# An antibody Fv against a bacterial decarboxylase, replacement by replacement

Our target is a predicted 4-carboxymuconolactone decarboxylase from bacteria: MLFTAFFKEAEVDPKEIAKKTGKTAKLYFSTVKEEEKPYNLWRHFDKELAKDMSLYITGQMYAREKIPHQTRQLVTVAALTVLSKPDELKLHTHAALNVGCTKEEIAEVIFQTSIYGGVPAANTALTVLKEVLEERGEE

Our starting Fv, with its heavy and light chains each numbered sequentially, is: VH: EVQLVESGAEVKKPGSSVKVSCKASGGTFSKFVISWVRQAPGQGLEWMGRIIPSTGSTRYAQKFQGRVTITADESTSTAYMELSSLRSEDTAVYYCARSDELKPENGFDYWGQGTTVTVSS VL: QSALTQPASVSGSLGQSVTISCTGTSSDIGRFLFVSWYQQHPGKAPNLMIYDDDRASGVSNRFSGSKSGNTASLTISGLQAEDEADYYCSSYLGSKGFVFGGGTKLTVL

Predicted starting complex, target first:
């Protein structure tokens, strides 16, 4: 299902989805440096596509209310740890902290993923967590 | 309409503990985030900590870390705040307040009536 | 933990407008993005007036919030006697929870 068809079927004003997208992005990523945001990287190459991806990812997925933001971001941290994607993990470590997860909860999720993704991936993720905490003054 | 009703006033001696309750009605307690905020006489508001009742996740302000414990009982829709090693400086009105679990950044849209705790010898 | 600075008091005449400021430190610029405002009458619990750029349910459109850089502002137009109260800003700090400003006493002349 394309996100355009979703808007029509969900009886939701596209302007309201754009506002929700903007507020969710602000909540998740306000502490992320602008040069580290994928939105700005995509926008450099195609402004309309960057906007469409933000509406889909942030507005249609992250802003869903079936689970709270805290749960959603801990799941995201777990997935990115196992995939060993430190640049994206850094963004979502900020997002997890911004939505109210504690550093202890984030660390616990990373510890558990070592069973599935191995210790080296967990080491990388803990290094990202430490770096983010230092940037935020939350060590 | 959400309502938060707190337990009655307490008079305590230095070194003791106090436990204040906050019963919620008119909403879905599992969707709340319950914070405790205190106000000493003639002073401003001070955030102490919060609990997410659905998960039991807690966070405490650094000033109160080690002295405050916040718990919740979903079966009774009640949150509790216990402050230990009381001193005269802990004399204050203690409010419970809720924010929406889905929108915690929107602040506290419902407040209890406040519980006066007086610490004196 | 960031400190939020408010003036201790402001005053205004009936029917006029006043603005109450709330300033965070530069080290907390990113966290300062979600500011809420509360009104507190003597002996009563605080009441949410503004969260981010929205009014809370039932709040008069005489109340509005704005922010620029590290400063958030609450503007009250058409001052009425019942607006005389203490006003607090707060900032959501994510994993660190919340912080309140020191409060501003509004006197209506």
């Amino acid at each position: 299902m394309l996100f355009t068809a979703f808007f029509k079927e969900a009886e939701v004003d596209p302007k309201e989805i754009a506002k929700k997208t903007g507020k969710t992005a602000k909540l998740y990523f306000s502490t992320v440096k602008e040069e580290e945001k994928p939105y700005n990287l995509w926008r450099h190459f195609d402004k309309e596509l960057a906007k469409d991806m933000s509406l889909y990812i942030t507005g249609q997925m992250y802003a869903r209310e079936k689970i709270p933001h805290q749960t959603r971001q801990l799941v995201t941290v777990a997935a990115l740890t196992v995939l060993s994607k430190p640049d994206e993990l850094k963004l979502h470590t900020h997002a997890a902290l911004n939505v109210g997860c504690t550093k202890e909860e984030i660390a616990e999720v990373i510890f558990q993923t070592s069973i599935y993704g191995g210790v080296p991936a967990a080491n990388t993720a803990l290094t990202v967590l430490k770096e983010v905490l230092e940037e935020r003054g939350e060590e | 309409e959400v309502q938060l009703v707190e337990s009655g006033a307490e008079v305590k001696k230095p070194g003791s503990s106090v436990k204040v309750s906050c019963k919620a009605s008119g909403g879905t307690f599992s969707k709340f985030v319950i914070s405790w905020v205190r106000q000493a006489p003639g002073q401003g508001l001070e955030w102490m900590g919060r609990i997410i009742p659905s998960t039991g996740s807690t966070r405490y302000a650094q000033k109160f870390q080690g002295r405050v414990t916040i718990t919740a009982d979903e079966s009774t829709s009640t949150a509790y705040m216990e402050l230990s090693s009381l001193r005269s400086e802990d004399t204050a009105v203690y409010y419970c307040a809720r924010s929406d679990e889905l929108k915690p950044e929107n602040g506290f849209d419902y407040w209890g009536q406040g519980t006066t705790v007086t610490v004196s010898s | 933990q960031s400190a939020l600075t408010q003036p201790a008091s402001v005053s205004g005449s009936l029917g006029q407008s006043v603005t109450i400021s709330c300033t965070g430190t530069s080290s907390d610029i990113g966290r300062f993005l979600f500011v809420s405002w509360y009104q507190q009458h003597p002996g009563k619990a605080p009441n949410l007036m503004i969260y981010d750029d929205d009014r809370a349910s039932g709040v008069s459109n005489r109340f509005s919030g704005s922010k620029s850089g590290n400063t958030a502002s609450l503007t009250i137009s058409g001052l009425q006697a019942e607006d005389e109260a203490d006003y607090y800003c707060s900032s959501y700090l994510g994993s660190k929870g919340f912080v309140f400003g020191g409060g501003t006493k509004l006197t209506v002349l």

Every structure here is modeled, so take each effect on binding as a prediction rather than a measurement.

## The light-chain loops and their heavy-chain neighbors

Trial 1 makes the replacement light R31Q, in CDR-L1, and predicted binding is essentially unchanged. The arginine hydrogen-bonds to the backbone of target R136, which also brings two positive charges close together. Glutamine gives up both interactions and only grazes target K26 and S30, while light L33 loses its backbone hydrogen bond to target K26. Perhaps the relief from repulsion offsets the lost bonds. The starting design remains the running best.

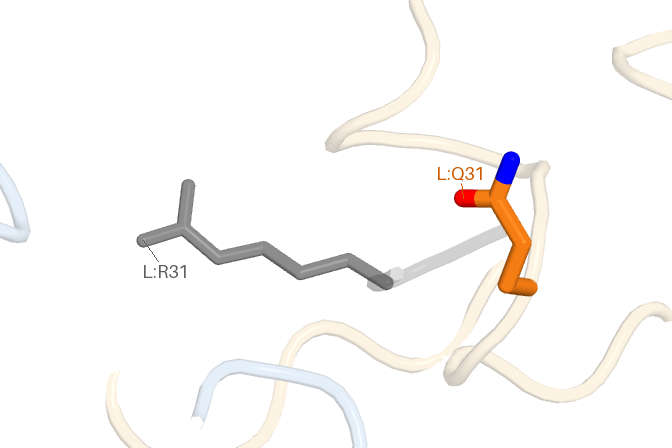
Light R31Q, with the old binder laid onto the new pose, the old side chain gray and the new one orange; target residues, blue in other close-ups, are too distant to be drawn. Throughout, dashed lines are the polar contacts of just the one model drawn; some don't hold up in repeat predictions, and the text doesn't count them.

Trial 2 combines heavy L102I with light L33I, F34G and K96G, and is predicted to bind far more weakly. All four original residues rest against the target: heavy L102 against E65 and P68, light L33 against S30, light F34 against K26 and L27, and light K96 against E138. The variant cannot be placed reliably. Removing an entire aromatic ring is a plausible cause, but we cannot separate the four effects.

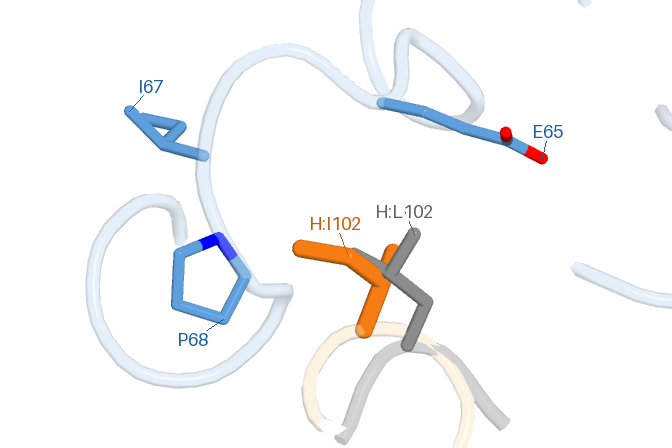
Heavy L102I beside target E65, I67 and P68.

In trial 3, light S95K, in CDR-L3, is predicted to impair binding severely. The serine nestles against target L97, shares a backbone-to-backbone hydrogen bond with it, and also hydrogen-bonds to target E138. You might expect lysine to pair with that glutamate, yet no dependable complex emerges. Target R136 is also nearby, so a long, positive side chain may be both crowded and repelled.

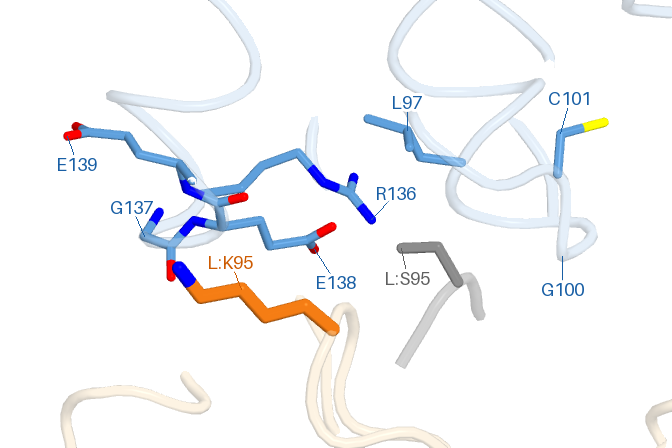
Light S95K laid onto the earlier pose, with target L97, G100, C101 and R136 through E139.

Trial 4, heavy S57K in CDR-H2, gives a poorer predicted binder. This serine hydrogen-bonds to E105, on a target helix. Lysine could form a salt bridge there in principle, but its contacts are uncertain. It may simply be too long for a gap that a hydroxyl spans comfortably: opposite charges still need suitable geometry.

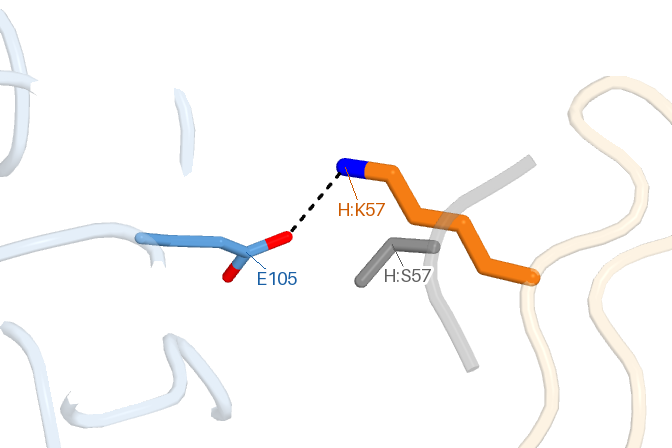
Heavy S57K beside target E105.

With trial 5 we return to CDR-L1 for light F34Y, which is predicted to bind worse. The phenylalanine lies against K26 and L27 on a target helix. Tyrosine adds only a hydroxyl, yet the binding arrangement becomes doubtful. One reading is that this greasy contact offers the hydroxyl neither room nor a partner.

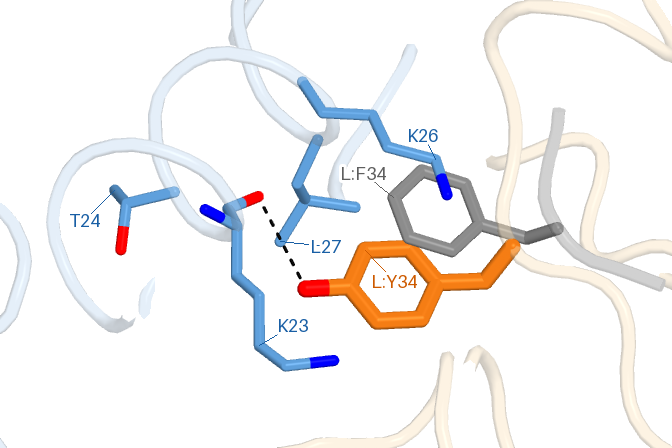
Light F34Y with target K23, T24, K26 and L27.

Trial 6 makes light D52Q, in CDR-L2, and is predicted to be very harmful. The aspartate forms salt bridges with target K23 and K26, which sit about one helical turn apart. We have no trustworthy contacts for the glutamine, but a neutral amide cannot reproduce that pairing, so lost charge is the likely explanation.

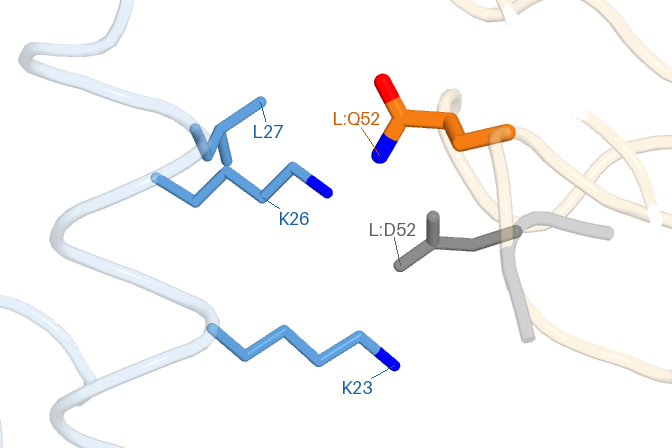
Light D52Q with target K23, K26 and L27.

## CDR-L3 and the surrounding loops

Trial 7 is light S95D, and this design is predicted to bind more tightly. Aspartate keeps the serine's packing and backbone hydrogen bond with target L97. It trades the hydrogen bond to target E138 for a salt bridge with target R136. That bridge apparently outweighs several costs: the aspartate sits near the like charge of target E138, light R31 loses its bond to the target R136 backbone, and light D53 loses its bridge to target K23. We carry light S95D forward in the running best.

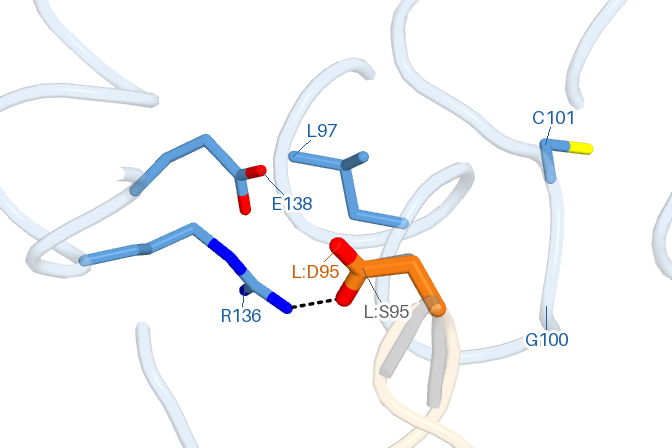
Light S95D with target L97, G100, C101, R136 and E138.

Trial 8 brings together heavy E101D and light D28P, F34M and L93V, and yields a much poorer predicted binder. Light D28 and L93 have no lasting target contacts, whereas heavy E101 leans on target P68 and light F34 covers target K26 and L27. The new arrangement is unresolved. A shorter acid or a missing ring could loosen the packing, and proline could distort CDR-L1, but none is tested alone.

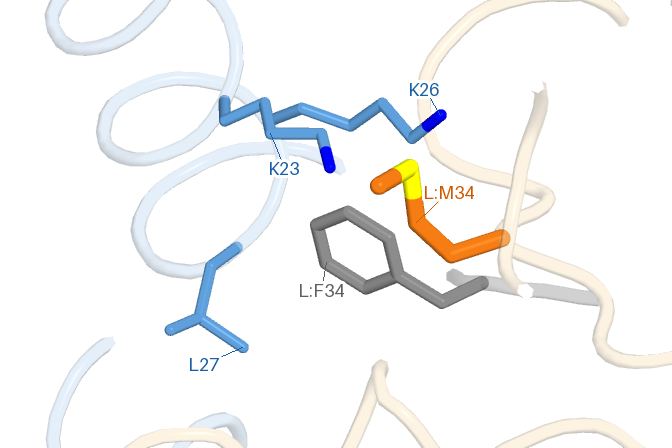
Light F34M laid onto the earlier pose, with target K23, K26 and L27.

In trial 9, light R31A is predicted to impair binding. In the running best, this arginine only brushes target S30, and the alanine variant has no reliable placement. So little contact is at stake that the contacts do not explain the result.

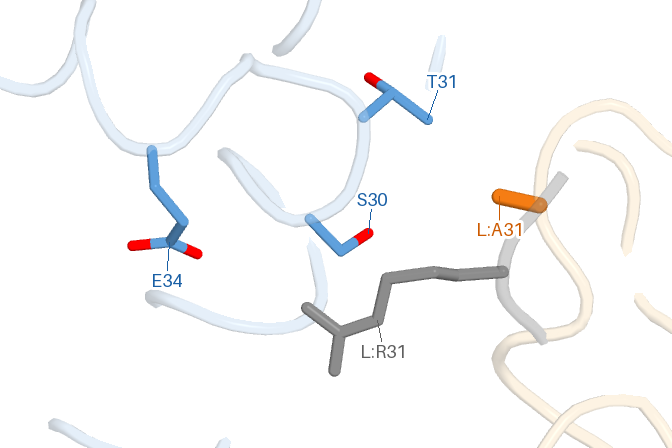
Light R31A with target S30, T31 and E34.

Trial 10 makes heavy R50Y and K103S along with light G94R and D95R, and is predicted to bind far worse. Beforehand, heavy R50 hydrogen-bonds to the backbone of target G100, heavy K103 pairs with target E65, and light D95 pairs with target R136. Light G94 skims target L97, N98 and G100. We cannot say where the variant sits. Lost salt bridges and two bulky positive residues near target R136 could all contribute.

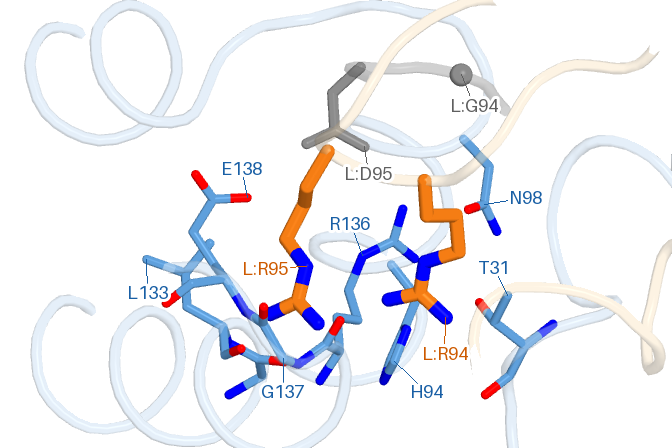
Light D95R and G94R laid onto the earlier pose, with target residues including H94, N98, R136 and E138.

For trial 11 we have heavy S30N and K103F with light Y92R and D95N, a set predicted to be highly harmful. Heavy S30 has no steady partner, but light Y92 lies against target L27 and hydrogen-bonds to the backbone of target V99. The new contacts are uncertain. Chemically, the set puts a charge beside that leucine and removes the charges that pair with target E65 and R136, and any of these might matter.

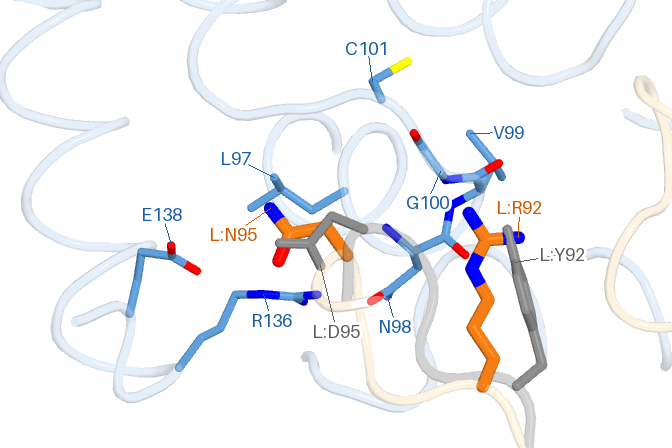
Light D95N and Y92R laid onto the earlier pose, with target L97 through C101, R136 and E138.

## CDR-H3 and the target's lysine-bearing helix

Trial 12 joins heavy L102K to light L33E, D54Q and L93T, and is predicted to bind much more weakly. Heavy L102, in CDR-H3, makes a nonpolar contact with target P68, and light D54 bridges target K19 and K23. Light L33 now touches the target only lightly, and light L93 has no steady contact. With no convincing complex to inspect, we can only suspect the charge added beside the proline and the charge removed beside the lysines.

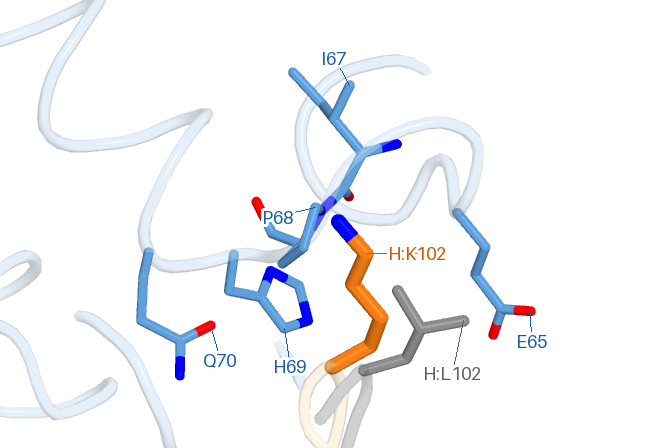
Heavy L102K laid onto the earlier pose, with target E65 and I67 through Q70.

In trial 13, heavy E105G, also in CDR-H3, is predicted to impair binding greatly. This glutamate presses against target L27, a reminder that charged side chains have carbon atoms to pack with. The glycine variant finds no dependable position. Glycine removes the side chain and frees the backbone, so either lost packing or a floppier loop could be responsible.

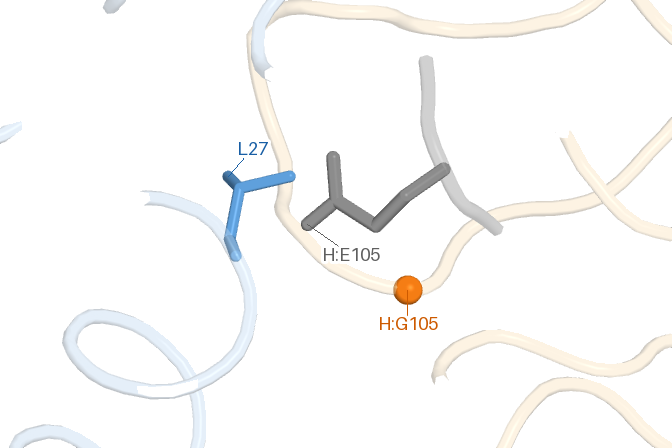
Heavy E105G laid onto the earlier pose, beside target L27.

## Across the light-chain face

Trial 14 makes light L33P, D54E, Y92F and K96R, and together they are predicted to improve binding. Light P33 settles against target K26, which the leucine only grazed. Light E54 keeps the salt bridge to target K23, though here it lacks the one to K19. Light F92 gives up the tyrosine's hydrogen bond and packs against target V99 as well as L27. At light 96, a hydrogen bond to the target R136 backbone gives way to packing and a salt bridge with target E138.

Closer packing and a new charge pair plausibly explain the gain, but the credit belongs to the set. All four replacements enter the running best.

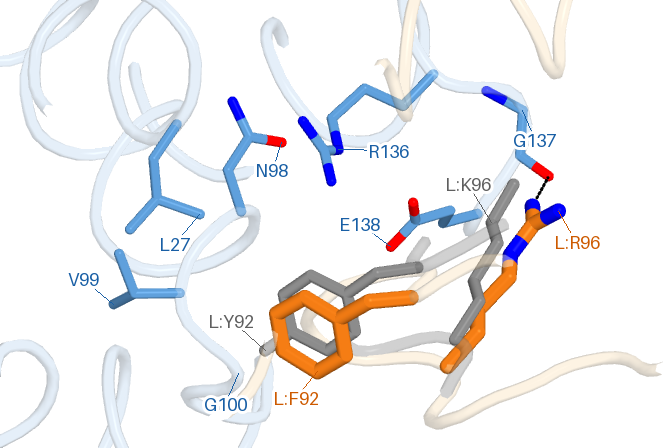
Light Y92F and K96R with target residues including L27, V99, R136 and E138.

Trial 15, light D95I, produces a far poorer predicted binder. The aspartate holds target L97 and pairs with target R136, while the isoleucine's contacts cannot be established. Compare the single replacements here: aspartate improves on serine in the predictions, and lysine and isoleucine both fare badly. The position seems to suit a small, polar side chain, preferably a negative one.

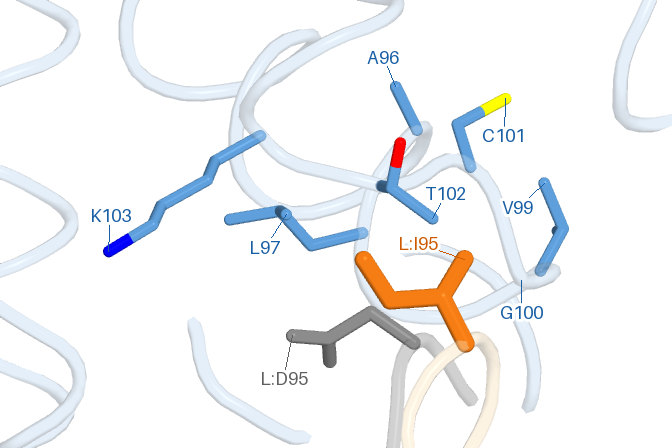
Light D95I laid onto the earlier pose, with target A96, L97 and V99 through K103.

Trial 16 makes light R31Q in the current running best, and the design is predicted to bind far more tightly. The arginine has only a glancing contact with target R136. With glutamine, the residue's backbone hydrogen-bonds to target S30, and neighboring light F32 comes to rest on target T31. Meanwhile, light F92 loses its packing against target V99, and light R96 its salt bridge with target E138.

Remember that this same replacement makes no appreciable difference in trial 1. The intervening changes, perhaps the nearby proline at light 33, may let CDR-L1 lie differently against the target. This design becomes the running best.

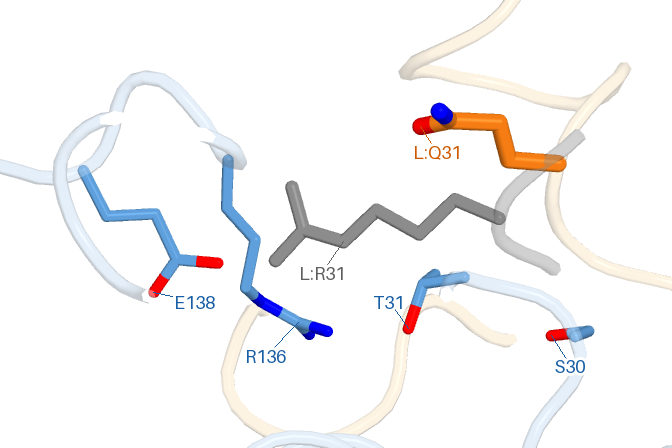
Light R31Q with target S30, T31, R136 and E138.

Trial 17 combines heavy N106Q with light E54M, F92L and G94A, and is predicted to bind much worse. In the running best, light E54 bridges both K19 and K23 of the target. The other contacts are faint: heavy N106 with target K23, and light F92 and G94 around target N98. The variant's placement is unreliable. Losing the acid is an obvious suspect, although the other replacements could also disturb their loops.

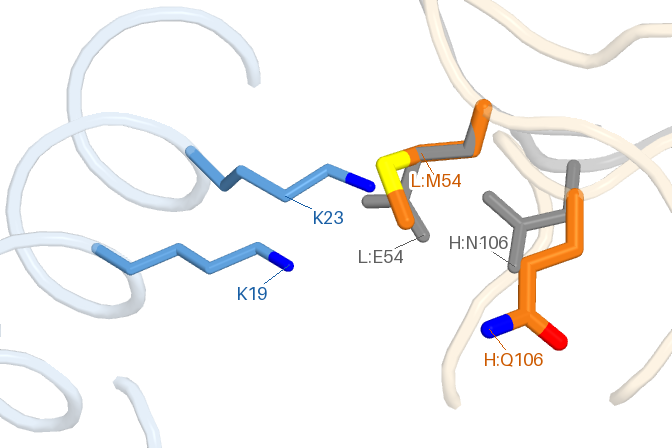
Light E54M and heavy N106Q laid onto the earlier pose, with target K19 and K23.

## The whole interface

The overall best is the design from trial 16, which carries light R31Q, L33P, D54E, Y92F, S95D and K96R, with the heavy chain unchanged. Its interface is modeled with confidence, and it is predicted to bind far better than the start.

Here is its sequence: VH: EVQLVESGAEVKKPGSSVKVSCKASGGTFSKFVISWVRQAPGQGLEWMGRIIPSTGSTRYAQKFQGRVTITADESTSTAYMELSSLRSEDTAVYYCARSDELKPENGFDYWGQGTTVTVSS VL: QSALTQPASVSGSLGQSVTISCTGTSSDIGQFPFVSWYQQHPGKAPNLMIYDDERASGVSNRFSGSKSGNTASLTISGLQAEDEADYYCSSFLGDRGFVFGGGTKLTVL

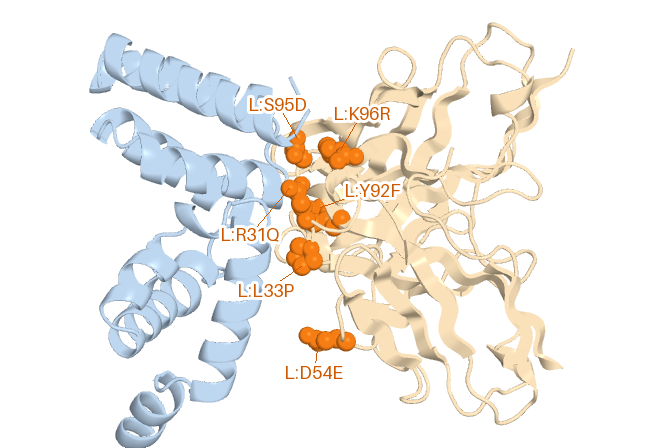
The whole final complex, with the target pale blue, the binder pale orange, and side chains that differ from the start as orange spheres.

So what does this target want? The predictions favor acids at light 52 and 54 facing target K19, K23 and K26, with the clearest evidence for light D52. They favor phenylalanine at light 34 against target K26 and L27, and a short acid at light 95, where the backbone meets target L97 and the charge meets target R136. Glutamine at light 31 is favored in the company of the other retained replacements, with light F32 and P33 lying along target T31, S30 and K26.

On the heavy chain, the predictions favor keeping the small hydroxyl of S57 opposite target E105, and heavy E105 against target L27. Heavy R50 bonds to the target G100 backbone, while heavy E101, L102 and K103 cover target E65 and P68, though these four are only ever changed in groups.

The predictions argue against neutralizing light D52, adding a hydroxyl to light F34, putting lysine at heavy 57, placing a long positive or branched nonpolar residue at light 95, and stripping back the side chain at heavy 105 or light 31.